# Nanobody mutations against a phage tail assembly chaperone

The target is a phage tail assembly chaperone from Ktedonobacterales.

Target sequence: MSWQIIHRVLGLALVDTTFWQALQNDPRTALREGGFQLTEKEQEAFCNLPRNNLSELSQQLLESLPAE

Starting nanobody, numbered sequentially along its chain: QVQLQESGGGLVQAGGSLRLSCAASGHTSSINAIGWFRQAPGKEREFVGAIFIVADSTSYADSVKDRFTISRDNAKNTVYLEMNNLKPEDTAVYYCAARVTFYRGVGRAENYDYWGQGTQVTVSS

Predicted complex (target, then binder):
Amino acid sequence: MSWQIIHRVLGLALVDTTFWQALQNDPRTALREGGFQLTEKEQEAFCNLPRNNLSELSQQLLESLPAE
Amino acid sequence: QVQLQESGGGLVQAGGSLRLSCAASGHTSSINAIGWFRQAPGKEREFVGAIFIVADSTSYADSVKDRFTISRDNAKNTVYLEMNNLKPEDTAVYYCAARVTFYRGVGRAENYDYWGQGTQVTVSS
Repeated sequence: MSWQIIHRVLGLALVDTTFWQALQNDPRTALREGGFQLTEKEQEAFCNLPRNNLSELSQQLLESLPAE
Repeated sequence: QVQLQESGGGLVQAGGSLRLSCAASGHTSSINAIGWFRQAPGKEREFVGAIFIVADSTSYADSVKDRFTISRDNAKNTVYLEMNNLKPEDTAVYYCAARVTFYRGVGRAENYDYWGQGTQVTVSS
């Protein structure tokens, strides 16, 4: 599990509204088009968790994915 | 505003190698991808490859995969295109371009906001 890549995703979403909207609407495409090389399990977490706001998504990722 | 300047073009024999540079200046912190494009006479502009600045990853067109490598030097605000095993069909003007707002399709020229003037690469048989 690469938390460095996940942090880069969240960092981009924080500063780029277009990317955040893409991540909310179609997370697999947004992650691929942003160049983020995540595992299938990591991509599923982005798809299966609520994406109403970035803080909630970040907290749920921490709860849903194993610590390294 | 962002300014881009390509360099390193020239004449090279088939099978040879060449490294192009794309130096960025101005408001470079806004750049989220640097793309390389090329255009041969009488043809449409073609995507070559890109580096995603935030993800720190690269993507390439199938025609150059395994022969071309994109890298960057953050200290110099410079992105490189290393071209190996060059073929006559690689002959083109090569452009670098900067994307400052996320858009779908890193290979789509219309998604790039700033462009260099181009550098000629000629591969002789």

All structures and outcomes here are computed predictions, and none has been confirmed by experiment.

## CDR2 and CDR3 at the target's loops

Does F52N/A55R strengthen the nanobody's hold on the target?

Prediction: No, binding gets much weaker. In the starting nanobody's CDR2, Phe52 lies against the target's Gly34 and Gly35, and Ala55 against its Gly35 and Phe36. Glycines leave the backbone exposed, which suits a flat ring or a small methyl group. The candidate cannot be placed reliably, so lost ring packing and crowding by arginine are only possible explanations.

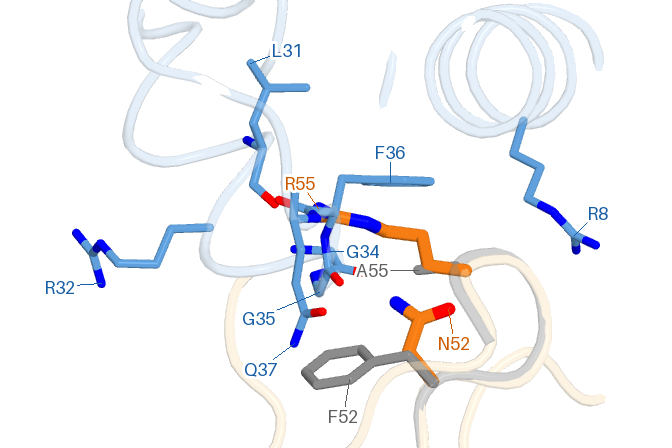
F52N/A55R laid onto the earlier pose near target Gly34, Gly35 and Phe36, with old side chains gray, new ones orange and target residues blue. Only one of the repeated predictions is pictured each time, with dashes for its possible hydrogen bonds; the text goes by what most predictions agree on, which may be fewer bonds.

Does the F52Y/T101I candidate lose affinity for the target?

Prediction: Yes, affinity falls below that of the start. Tyrosine adds a hydroxyl to the ring covering the target's glycines. In CDR3, isoleucine replaces the polar Thr101, which only grazes the target's Asp16 and Thr18. The new binding geometry is uncertain, and either mutation could be responsible.

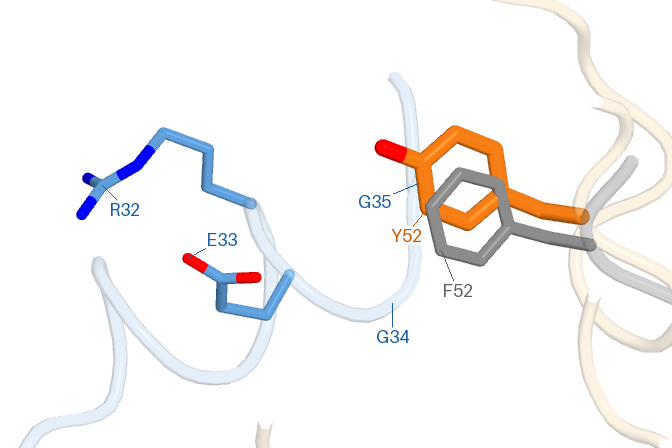
F52Y beside target Glu33, Gly34 and Gly35.

How should A55K/S57N rank against the best design so far, still the starting nanobody?

Prediction: Far below it. The binder's Ser57 originally hydrogen-bonds to the backbone of target Gly35, a residue that the binder's Ala55 also touches. Longer side chains may not fit so close to this loop, though there is no dependable model of the new complex to show it.

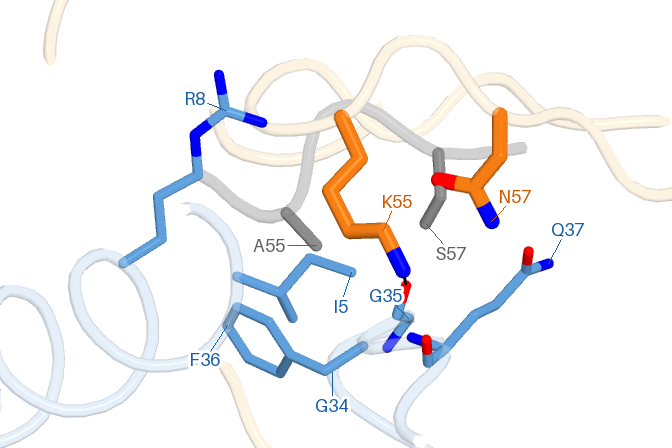
A55K/S57N with target Arg8 and the stretch from Gly34 to Gln37.

Would F52K/S57T make this nanobody worse or better at binding?

Prediction: Much worse. Lysine puts a flexible, charged chain where a ring covered the target's glycines. Threonine keeps the hydroxyl of the binder's Ser57 but adds a methyl group that could disturb its hydrogen bond. Both ideas are inferences, since the candidate's position on the target is unresolved.

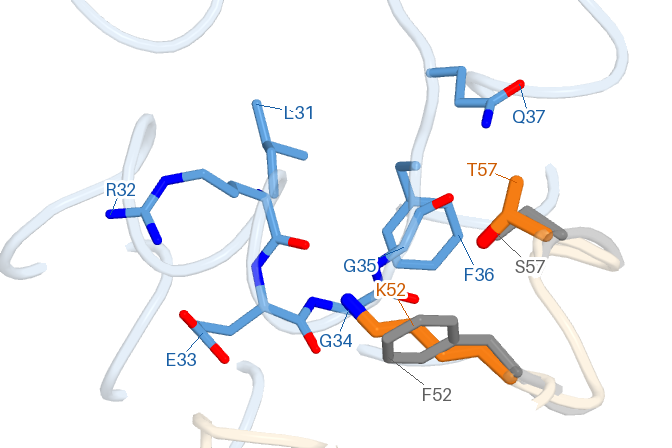
F52K/S57T laid onto the earlier pose, alongside target residues Leu31 to Gln37.

Claim: S57P/F102W binds better than the best design so far. Agree or disagree?

Prediction: Disagree; it binds far worse. The binder's Phe102 nestles among target Thr18, Phe19, Ala22 and Glu33, while its backbone hydrogen-bonds to target Asp16. Tryptophan may be too large there, and proline at 57 has no hydroxyl to offer target Gly35. No trustworthy pose is available to check either idea, and the starting design stays.

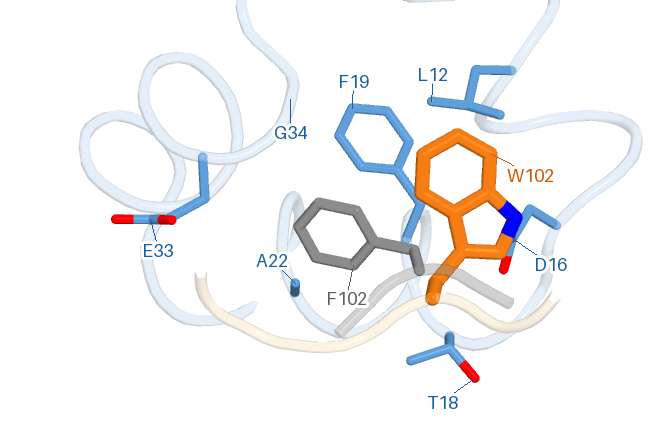
F102W laid onto the earlier pose among target Asp16, Thr18, Phe19, Ala22 and Glu33.

## Around the target's Arg8 and Glu33

Does D56R/V100L strengthen binding?

Prediction: Yes, greatly, and both mutations are carried forward. The binder's Asp56 hardly reaches target Arg8, whereas Arg56 packs against it. This brings like charges together, but arginines can stack their flat ends, and the packing may outweigh the repulsion. In CDR3, Leu100 brushes target Asp16 where valine had no lasting contact, and the unchanged Thr101 settles against target Thr18. The gain belongs to the pair, as neither mutation is tested alone.

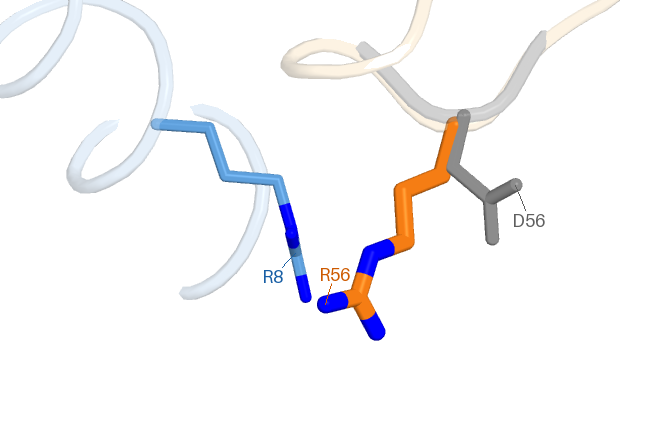
D56R next to target Arg8.

Does adding R104N/V106R cost affinity?

Prediction: Yes, a great deal. The binder's Arg104 rests on target Thr29 and Glu33, its positive charge suited to the acidic glutamate, while Val106 just skims that glutamate. Neither Asn104 nor Arg106 keeps a stable contact, so an arginine two places along does not appear to substitute. Over in CDR2, Val54 also loses its backbone hydrogen bond to target Arg8.

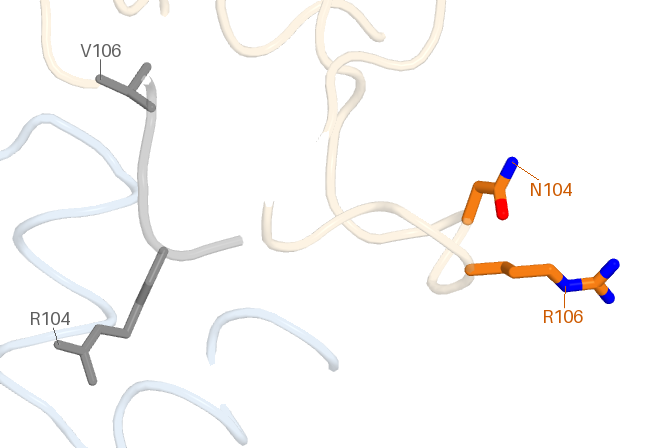
R104N/V106R with the old binder laid onto the new pose and no target residue near enough to draw.

Where does F52Y/V54I rank against the best design so far?

Prediction: Below it. The binder's Tyr52 covers the same target glycines as phenylalanine. Its Ile54 still meets target Arg8 and Leu12, but lacks valine's contact with target Phe36 and its backbone hydrogen bond to Arg8. The binder's Arg104 also leaves target Thr29. Extra bulk at 54 may shift the fit, although the tyrosine could contribute too.

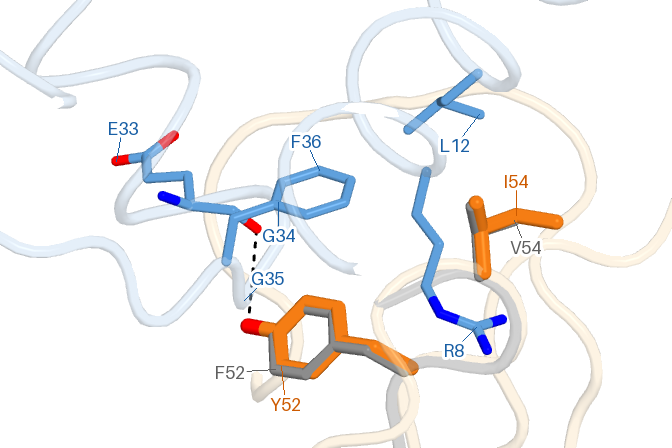
F52Y/V54I with target Arg8, Leu12, Gly34, Gly35 and Phe36.

## The target's helices and glycine pair

Would N32F/F102Y make binding worse or better?

Prediction: Better, and this becomes the best design so far. In CDR1, Asn32 has only a glancing contact with target Asp16, while Phe32 lies against target Leu12 and Gly34, a surface that suits a nonpolar ring. The binder's Tyr102 retains the backbone hydrogen bond to target Asp16 and the packing with Thr18, Phe19, Ala22, Glu33 and Gly34, and it also reaches Ala30. Together these additions seem to outweigh the loss of contact between binder Thr101 and target Thr18.

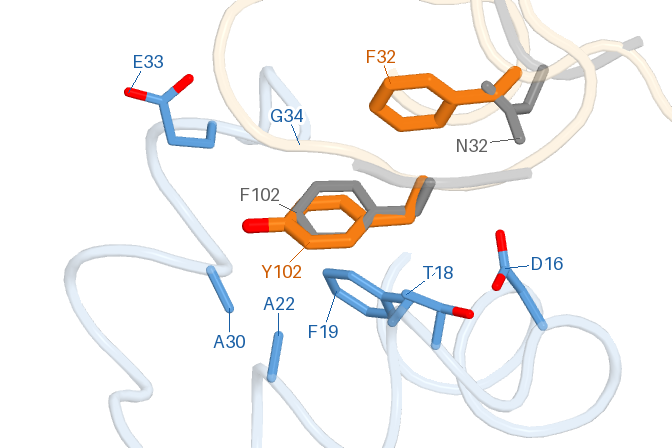
N32F/F102Y with target Asp16, Phe19, Ala22, Ala30 and Gly34.

Claim: V54L/T101R improves on the best design so far. Agree or disagree?

Prediction: Disagree; binding is much weaker. Like isoleucine before it, the binder's Leu54 keeps touching target Arg8 and Leu12 but gives up Phe36 and the backbone hydrogen bond to Arg8. Its Arg101 only grazes target Asp16, as threonine did. The repeated pattern suggests that valine's compact shape matters, though a cost from the arginine cannot be excluded.

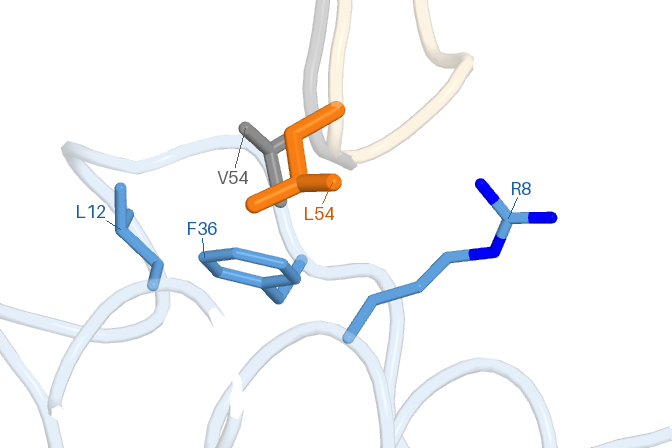
V54L beside target Arg8, Leu12 and Phe36.

Does F52P/R104S tighten the nanobody's grip?

Prediction: No, it loosens sharply. The binder loses both the aromatic ring over target Gly34 and Gly35 and the long side chain lying along target Thr29 and Glu33. Proline also restricts the backbone and might distort CDR2, but the modelled complex is too uncertain to reveal new contacts.

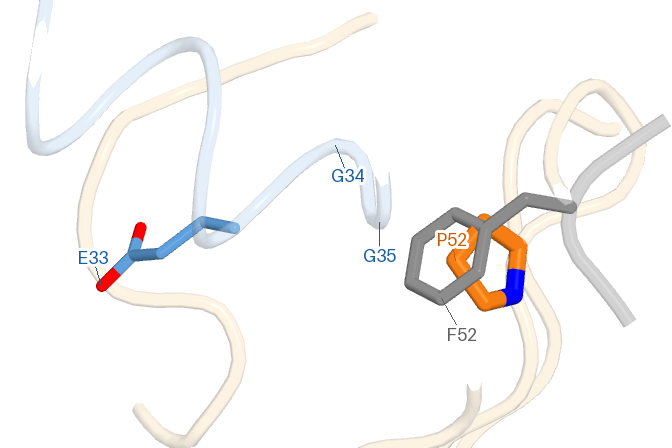
F52P near target Glu33, Gly34 and Gly35.

Does the F52L/R104S candidate lose affinity?

Prediction: Yes, affinity is lost. The binder's Leu52 touches target Gly34 but not Gly35, and its Ser104 touches target Glu33 but not Thr29. Binder Ser57 also loses its packing against target Gln37. This candidate differs from the previous one only at 52, so its milder loss indicates that leucine is tolerated better than proline, perhaps because it preserves part of the ring's coverage.

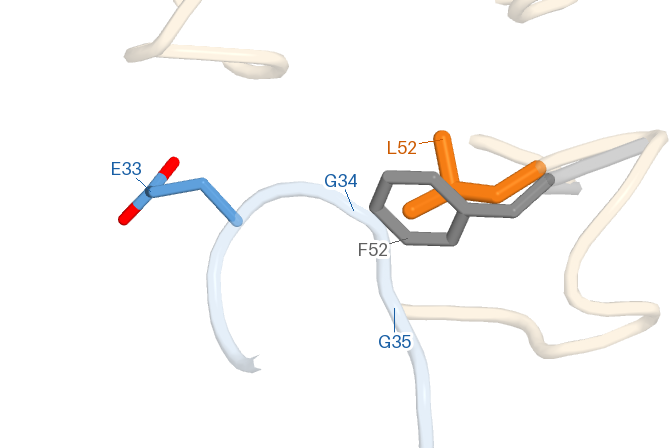
F52L near target Glu33, Gly34 and Gly35.

How should Y102Q/R104N rank against the best design so far?

Prediction: Far below it. Of the binder tyrosine's broad contacts, Gln102 retains only target Phe19, and the backbone hydrogen bond to target Asp16 disappears. The binder's Asn104 scarcely reaches target Thr29 and Glu33. These smaller polar side chains probably leave much of the helical surface uncovered.

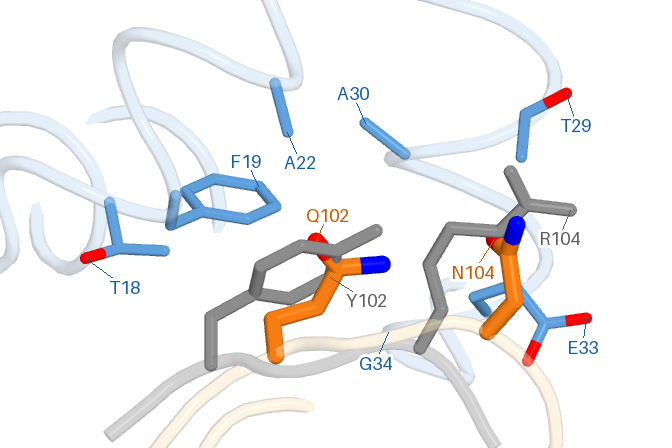
Y102Q/R104N with target Phe19, Ala22, Thr29, Ala30 and Glu33.

Would F52M/Y102W leave the nanobody worse or better at binding?

Prediction: Much worse. The binder's Met52 keeps target Gly35 but loses Gly34. Its Trp102 also loses target Gly34, yet retains tyrosine's other contacts and adds a hydrogen bond to the backbone of target Ala30. Binder Thr101 gains packing against target Asp16. Uncovering Gly34 may matter, but these mixed changes do not readily explain so large a drop.

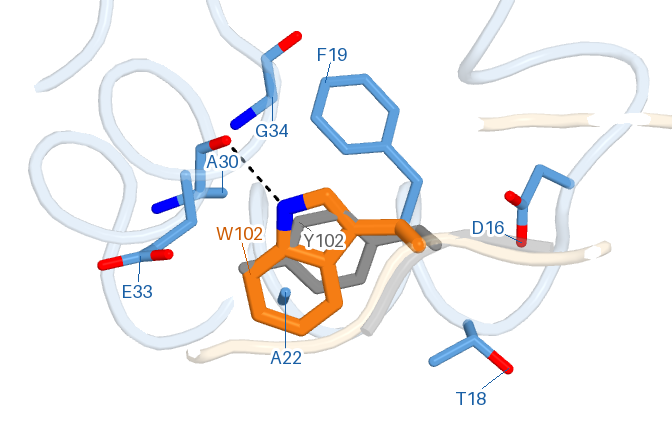
Y102W among target Asp16, Phe19, Ala30, Glu33 and Gly34.

## CDR3 and CDR1 beside the target's Glu33 and Gly34

Claim: Y103A/V106I is a better binder than the best design so far. Agree or disagree?

Prediction: Agree, it binds better, and both mutations are kept. The binder's Tyr103 has no consistent contact, and Ala103 only brushes target Glu33. Its Ile106 skims that glutamate just as valine did. The contacts do not explain the gain; an effect on the shape of CDR3 is one possibility.

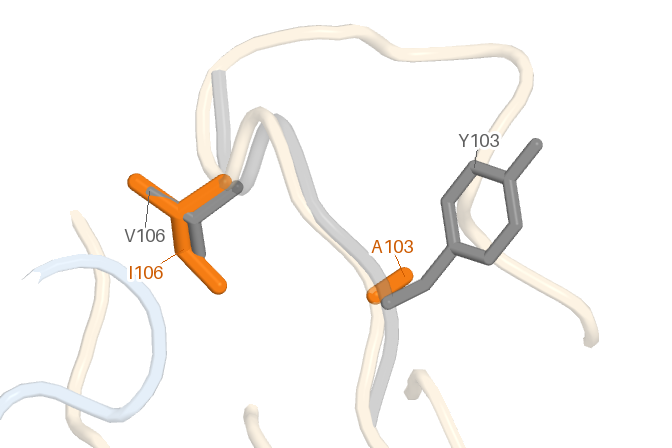
Y103A/V106I, with no target residue near enough to draw.

Does F32Y/Y102F strengthen the hold on the target?

Prediction: No, binding becomes far weaker. The binder's Tyr32 still meets target Leu12, but trades packing against target Gly34 for a hydrogen bond to its backbone. Binder Phe102 loses target Ala30 while keeping its other contacts. Since phenylalanine served at 102 in earlier designs, the hydroxyl at 32 may bear part of the cost, but the effects are not separated.

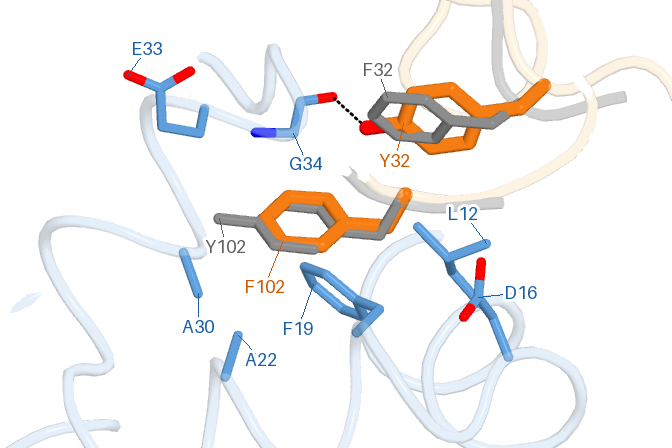
F32Y/Y102F with target Leu12, Phe19, Ala30 and Gly34.

## The whole interface

The best design overall carries N32F/D56R/V100L/F102Y/Y103A/V106I. It is predicted to bind far better than the start, and its interface is modelled with confidence.

Final sequence: QVQLQESGGGLVQAGGSLRLSCAASGHTSSIFAIGWFRQAPGKEREFVGAIFIVARSTSYADSVKDRFTISRDNAKNTVYLEMNNLKPEDTAVYYCAARLTYARGIGRAENYDYWGQGTQVTVSS

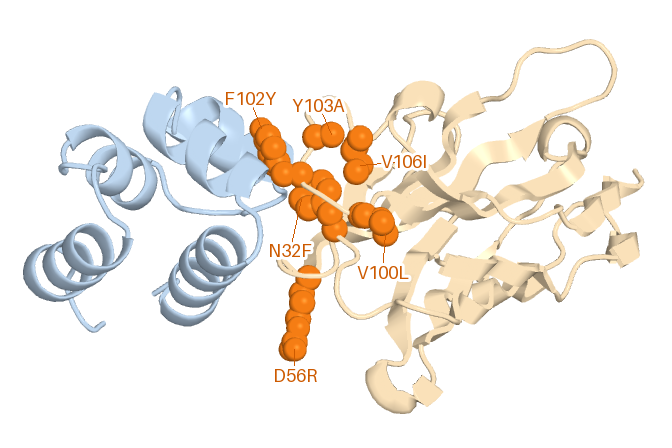
The final complex, with the target pale blue, the binder pale orange and side chains that differ from the start as orange spheres.

What does this target want from a binder?

The predictions favor close packing over the target's Gly34 and Gly35 and the nearby Leu12 and Phe36. The binder supplies it with plain aromatic rings at Phe32 and Phe52 and compact side chains at Val54 and Ala55. Its small, polar Ser57 hydrogen-bonds to the backbone of target Gly35, and its Arg56 lies against target Arg8 despite their shared charge.

In CDR3, the predictions favor tyrosine at 102, with its ring spanning the target's helices and its backbone bonded to target Asp16. The long Arg104 covers target Thr29 and Glu33, and the backbone of binder Gly105 bonds to that glutamate.

They disfavor candidates that replace the binder's Phe52, enlarge 54 or 55, alter Ser57, shorten Arg104, or put glutamine or tryptophan at 102. An added hydrogen bond is no assurance of better predicted binding when packing on target Gly34 is lost. Because every candidate changes a pair of residues, these preferences for individual positions remain inferences.